Student: The binder covers a largely helical surface of the flagellar biosynthesis repressor FlbT from Pseudomonadota, along with nearby loops and strands. It is a nanobody, numbered sequentially along its chain.

The target sequence is: MGMGGGLKITLRAGERIFVNGGVLKVDRKVSIELMNDVIFLLEQHVMKPEETTTPLRQLYFMVQMMLMDPALHMKARTMAKESVANLLASVSDGRILQGLMEVSGLLDTDRPFEALKKVRMLLPLEASSAKTHEPSKEVA

The starting binder is: QLQLVESGGGLVQAGGSMRLSCAASGSIKADTVGWHRQAPGKQRELVAAIWGGITLYDDSVKGRFTISRDNTKNTVYLQMNSLKVEDTAVYYCARKEIEMTFGKYWGQGTQVTVSS

Predicted starting complex, target first:
Amino acid sequence: MGMGGGLKITLRAGERIFVNGGVLKVDRKVSIELMNDVIFLLEQHVMKPEETTTPLRQLYFMVQMMLMDPALHMKARTMAKESVANLLASVSDGRILQGLMEVSGLLDTDRPFEALKKVRMLLPLEASSAKTHEPSKEVA
Amino acid sequence: QLQLVESGGGLVQAGGSMRLSCAASGSIKADTVGWHRQAPGKQRELVAAIWGGITLYDDSVKGRFTISRDNTKNTVYLQMNSLKVEDTAVYYCARKEIEMTFGKYWGQGTQVTVSS
Repeated sequence: MGMGGGLKITLRAGERIFVNGGVLKVDRKVSIELMNDVIFLLEQHVMKPEETTTPLRQLYFMVQMMLMDPALHMKARTMAKESVANLLASVSDGRILQGLMEVSGLLDTDRPFEALKKVRMLLPLEASSAKTHEPSKEVA
Repeated sequence: QLQLVESGGGLVQAGGSMRLSCAASGSIKADTVGWHRQAPGKQRELVAAIWGGITLYDDSVKGRFTISRDNTKNTVYLQMNSLKVEDTAVYYCARKEIEMTFGKYWGQGTQVTVSS
């Protein structure tokens, strides 16, 4: 599937971008245009190992592995599918549950870029739900 | 002097146990470290890895090997149980980047020999 026209991205000085297996770093503020459909990750969306402090963040990192390291793709997919299954059994927030079912389908059809974006949308919901151990959490 | 130093290898009988250690120094954090092995005449293969809260094992060692870390010592361990002759290899500790920082660090390797 080709995309007509390009996606414009503005990068700040020192900012990095992953594009199709390569990592680029810019030395000044620049605008770049992705002229065709490529897999890319902005630095702000790349999770670091030390940030994998919650089950959803761990799932994010597993899907990120599928994108960034072809040698680990199948093992990471297996791990991600197991993580989704475990989360579906333990999470009570309906919006997170719905999102996880969508992620499961995307992993089953080997669409990790879309899966990653979906998990990223769920991360703020986990933070809101998990910030307390309050009894009122039962209906969220 | 930034490096990864393996220790703990040696000779062990099949069915035995052994613990390998990988001490990271300098600014290298052990929470992005993996263990690889290379048997004679074979390519180096990933055995186990730890990335923050995530662990990964090759199918051939799953259930027998356990990777763990001690962040206060900046050290990663590989506990190897129920060892088999086919586990004989030089074991290397290496940092593997899956984030956008580029840099791979390898240790010198430690020989593990499993006798029948």

How is each candidate judged?

Tutor: Against the best design so far. Structures and outcomes alike come from computed predictions of the interface, with nothing measured in a lab.

Student: The binder's M100, in CDR3, rests against the target's V23 and M68. What does M100->A do?

Tutor: It is predicted to be neutral, so the starting design stays. Alanine makes no lasting contact, while the binder's E99 gains a salt bridge to target R16, which may offset the loss.

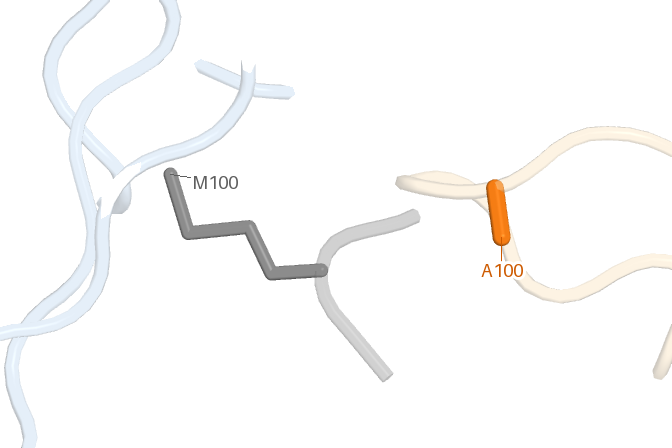
M100->A is shown with the old binder laid onto the new pose, the old side chain gray and the new orange; target residues, blue in close-ups, are too distant to appear. Here and below, any dashes link polar atoms that lie close in one sampled model; a bond that most other predictions lack is treated as absent in the text.

Student: In CDR1, D31 sits near the like charge of target E50, and in CDR2, L56 lies against target K75 and M79. What about D31->L + L56->F?

Tutor: The pair is predicted to be tolerated, without gain, and is not kept. L31 grazes target P49 and F56 keeps leucine's partners, so there seems to be room for a ring.

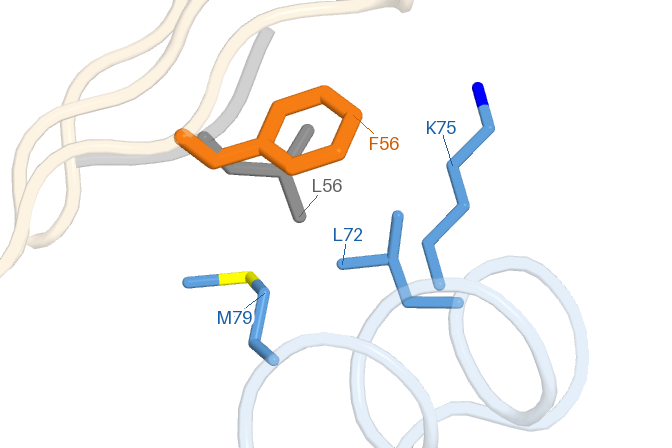
L56->F is shown with target L72, K75 and M79.

Student: Take G52->R + D58->S + I98->L. G52 brushes target P49 and T52, D58 forms a salt bridge with target K75, and I98 lightly meets target Q64 and M68.

Tutor: This candidate is predicted to be strongly damaging and is dropped. The binder can no longer be placed reliably. Arginine may crowd the space at glycine, or the salt bridge may be missed, but the swaps cannot be separated.

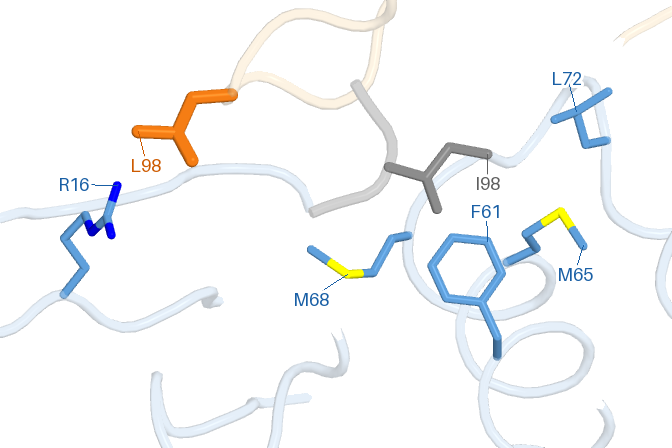
I98->L is laid onto the earlier design's pose, beside target R16, F61, M65, M68 and L72.

Student: And A30->G + K96->L + E99->F? A30 has no stable partner, K96 pairs with target D69, and E99 lies on target K48 and P49, near the negative E50.

Tutor: Together they are predicted to be deleterious, so none is kept. F99 reaches target R16, V23, E43, V46 and M68, but the D69 salt bridge goes and the binder shifts. Its G53 loses a backbone hydrogen bond to target T52, and its I54 leaves target F61. Those losses may outweigh the new packing.

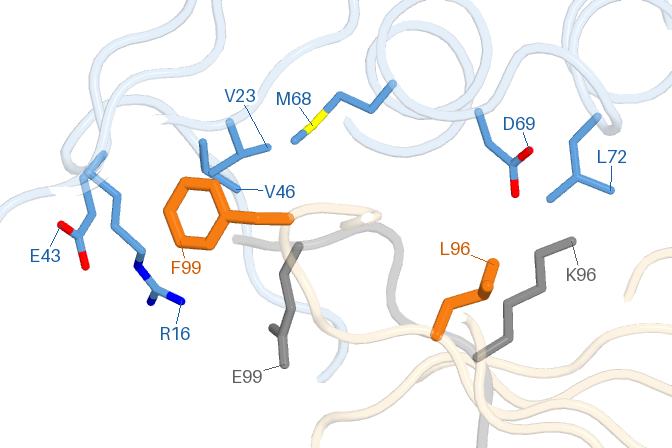
E99->F + K96->L appears with target R16, V23, E43, V46, M68, D69 and L72.

Student: I54, in CDR2, nestles among target T52, Q58, F61 and M62. How does I54->L fare?

Tutor: It is predicted to be severely deleterious and is discarded. No dependable binding arrangement emerges. Leucine is the same size but branches farther from the backbone, so shape probably matters here.

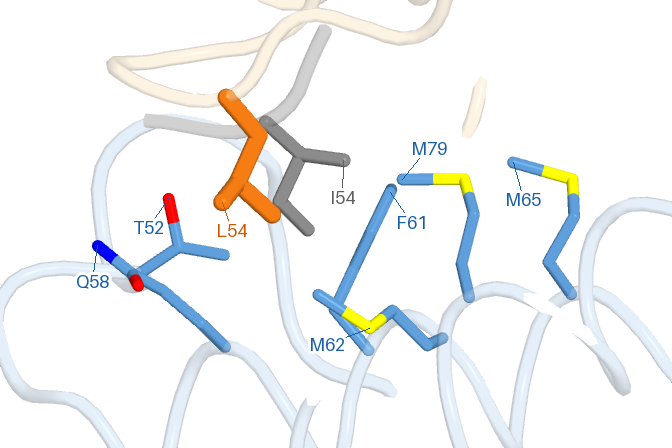
I54->L is shown among target T52, Q58, F61, M62, M65 and M79.

Student: What about G52->S alone, where glycine just skims target P49 and T52?

Tutor: This swap is predicted to be highly damaging, and glycine stays. As with arginine, the binder's placement becomes uncertain. Perhaps no side chain fits, or the loop needs a backbone shape that glycine adopts easily.

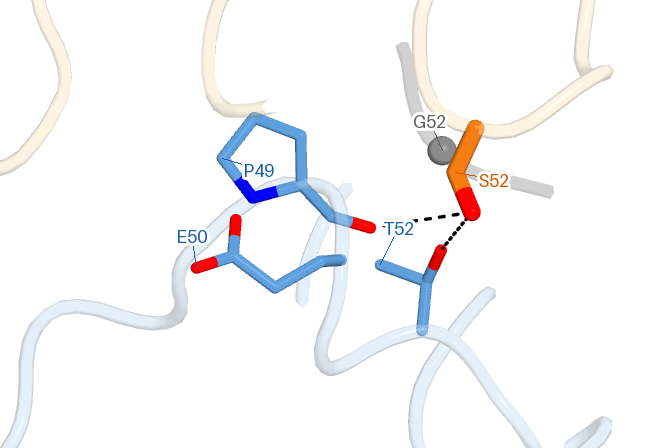
G52->S appears beside target P49, E50 and T52.

Student: Next is L56->I + E99->I. L56 contacts target K75 and M79, while E99 contacts target K48 and P49, close to E50.

Tutor: The pair is predicted to be strongly beneficial and becomes the best design so far. I56 keeps the same partners and I99 settles on target V46. The binder's T32 gains target F61, its W51 gains target A76, and its Y57 backbone hydrogen-bonds to target K75, although D58 loses its salt bridge and I54 leaves target T52. Trading a repelled charge for nonpolar packing plausibly helps, but neither swap is tested alone.

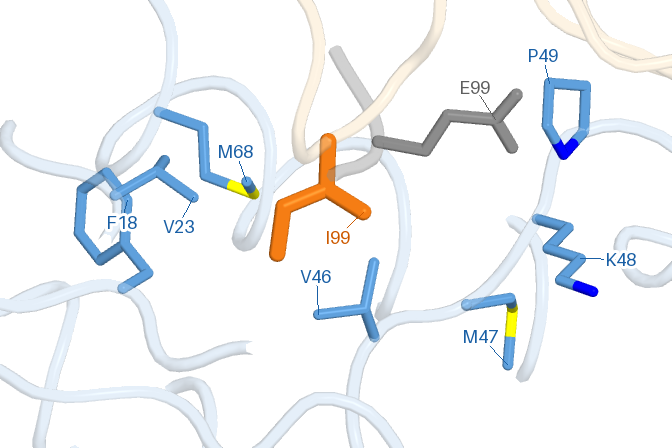
E99->I is shown with target F18, V23, V46, M47, K48, P49 and M68.

Student: Now A30 grazes target P49 and E50, K96 grazes target M68, and M100 leans on target R16 and V23. What does A30->S + K96->L + M100->R do?

Tutor: The net effect is predicted to be neutral, and nothing carries forward. S30 hydrogen-bonds to target E50 and L96 meets target M65, but R100 lies against the likewise positive R16, and the binder's I98 and I99 lose target V46. Gains and losses may cancel.

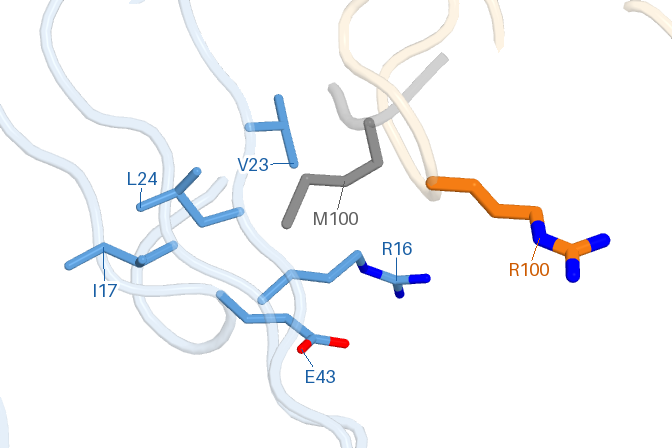
M100->R appears with target R16, I17, V23, L24 and E43.

Student: I54 currently touches target Q58, F61 and M62. What about I54->M?

Tutor: Methionine is predicted to be deleterious, so isoleucine remains. It keeps those partners and adds target T52, so contacts alone do not explain the result. As with leucine, isoleucine's compact branching may be missed.

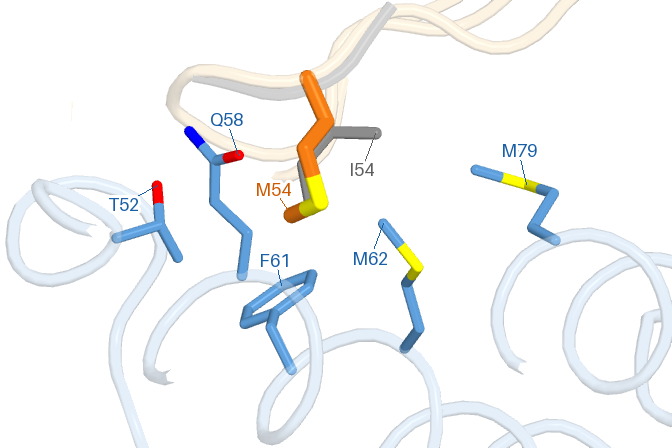
I54->M is shown among target T52, Q58, F61, M62 and M79.

Student: Consider D31->M + I99->L + M100->D. D31 skims target P49, I99 sits on target V46, and M100 sits on target R16 and V23.

Tutor: This candidate is predicted to be advantageous, and all three swaps carry forward. M31 still only skims P49 and D100 has no stable partner, while L99 spans target R16, E43 and V46. That wider packing may be the reason, though the credit cannot be divided.

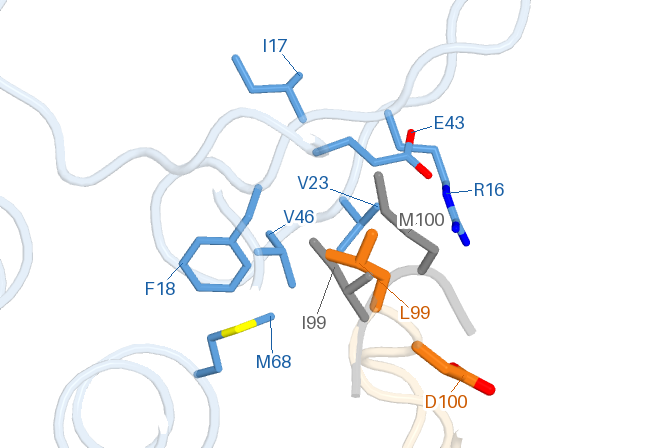
I99->L + M100->D appears with target R16, I17, F18, V23, E43, V46 and M68.

Student: With L99 against target R16, E43 and V46, what does L99->D do?

Tutor: It is predicted to be very damaging, so leucine stays. D99 makes a backbone hydrogen bond with R16, but leucine's packing is gone. A short, charged side chain probably suits neither the nonpolar V46 nor the acidic E43.

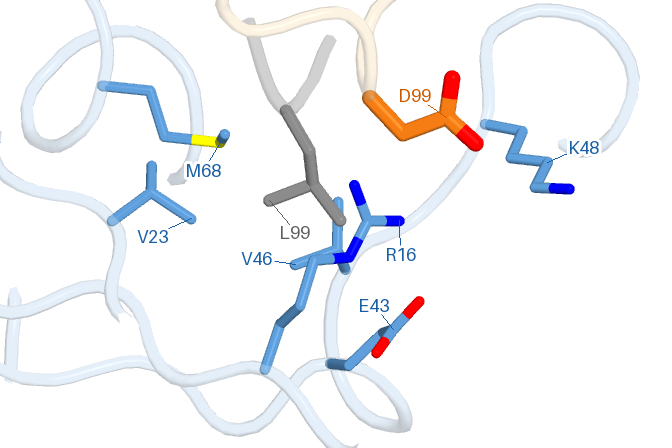
L99->D is shown with target R16, V23, E43, V46, K48 and M68.

Student: K29, in CDR1, makes glancing contact with target P49 and E50. And K29->S?

Tutor: Serine is predicted to be tolerated but no better, and is not adopted. It makes the same faint contacts, while the binder's I98 trades target M65 for P49. Position 29 seems peripheral.

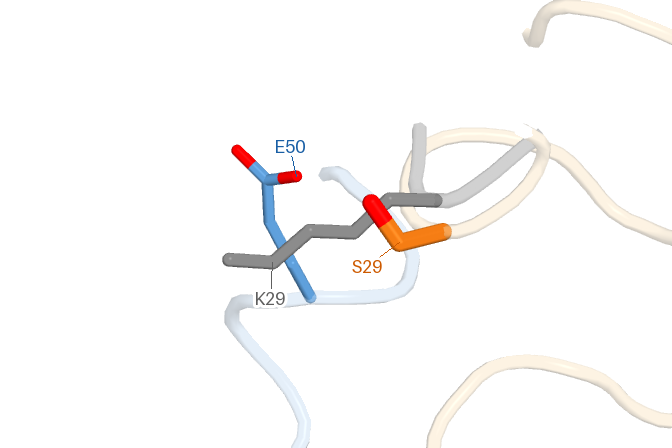
K29->S appears beside target E50.

Student: How about A30->M + I56->D? A30 brushes target P49 and E50, and I56 rests on target K75 and M79.

Tutor: The combination is predicted to be strongly deleterious and is set aside. M30 lies against E50, and D56 keeps both partners and even forms a salt bridge with K75. However, the binder's W51 loses target A76 and its I98 loses target M65. Placing a charge against M79 may cost more than the bridge returns, though M30 could share the blame.

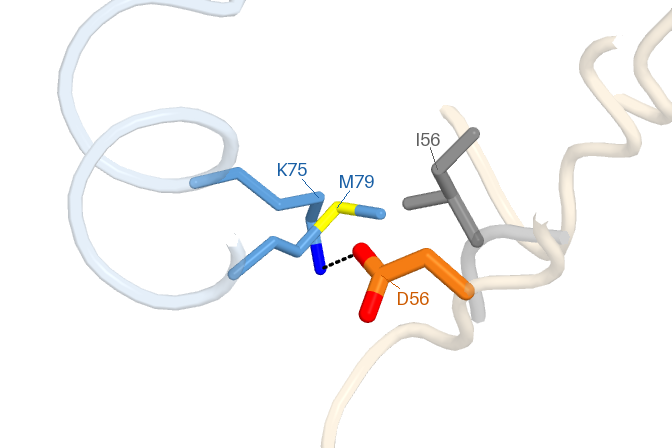
I56->D is shown with target K75 and M79.

Student: From that same I56, on target K75 and M79, what does I56->L do?

Tutor: Restoring the starting residue is predicted to be beneficial, and it is kept. L56 packs against M79 alone, so the contacts offer no clear explanation. The result hints that the earlier paired gain came from position 99, although the surrounding sequence has changed.

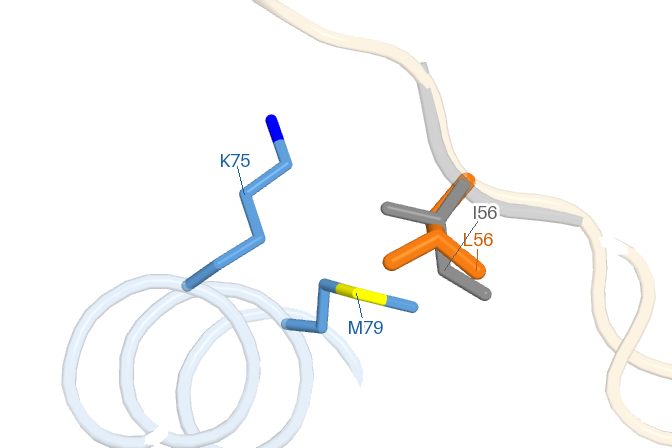
I56->L appears beside target K75 and M79.

Student: The binder's T32 touches target F61, and its T101 touches target V23. What about T32->I + T101->E?

Tutor: These swaps are predicted to be severely damaging and are dropped. I32 still meets F61, but E101 has no lasting contact. In CDR2, W51 loses target L72, G53 loses its hydrogen bond, and I54 loses target F61. Extra bulk at 32 might displace that loop, or a charge might suit V23 poorly.

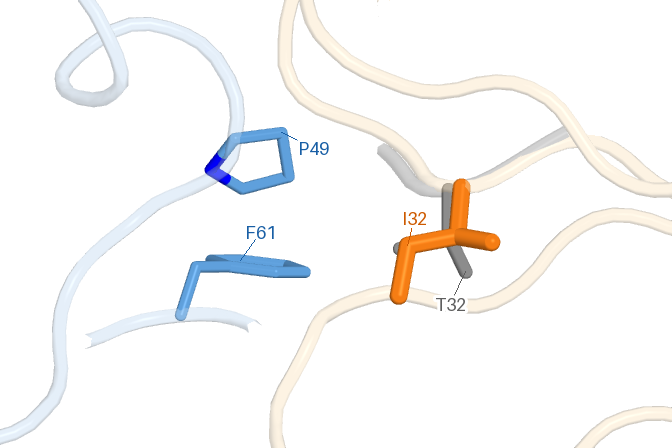
T32->I is shown with target P49 and F61.

Student: Which design comes out best overall?

Tutor: The one differing from the start by D31->M + E99->L + M100->D. It ranks far above the starting design, with a confidently predicted interface.

Its sequence is: QLQLVESGGGLVQAGGSMRLSCAASGSIKAMTVGWHRQAPGKQRELVAAIWGGITLYDDSVKGRFTISRDNTKNTVYLQMNSLKVEDTAVYYCARKEILDTFGKYWGQGTQVTVSS

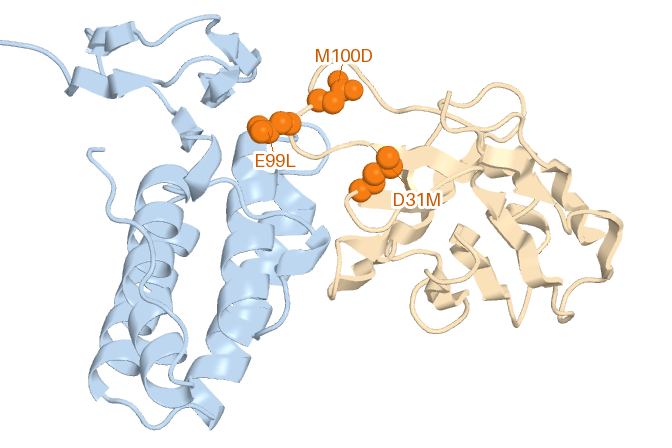
The final complex shows the target in pale blue and the binder in pale orange, with side chains that differ from the start as orange spheres.

Student: So what does this target want from a binder?

Tutor: The predictions favor well-shaped nonpolar side chains in CDR2 and CDR3. In CDR2, W51 covers target F61, M65, L72 and A76, I54 fits against target Q58, F61 and M62, and L56 meets target M79. Backbone hydrogen bonds join G53 to target T52 and Y57 to target K75. In CDR3, I98 contacts target V46, F61, M65 and M68, while L99 covers target R16, V23, E43 and V46. The framework adds L46 against target L72 and a salt bridge from D59 to target K75.

They favor keeping glycine at binder position 52, isoleucine at 54 and leucine at 56 and 99, with more freedom at 29, 31 and 100. They disfavor aspartate at 99 and, judging only from combined swaps, acids at 56 or 101 and extra bulk at 32. At 54, even leucine or methionine is predicted to weaken binding.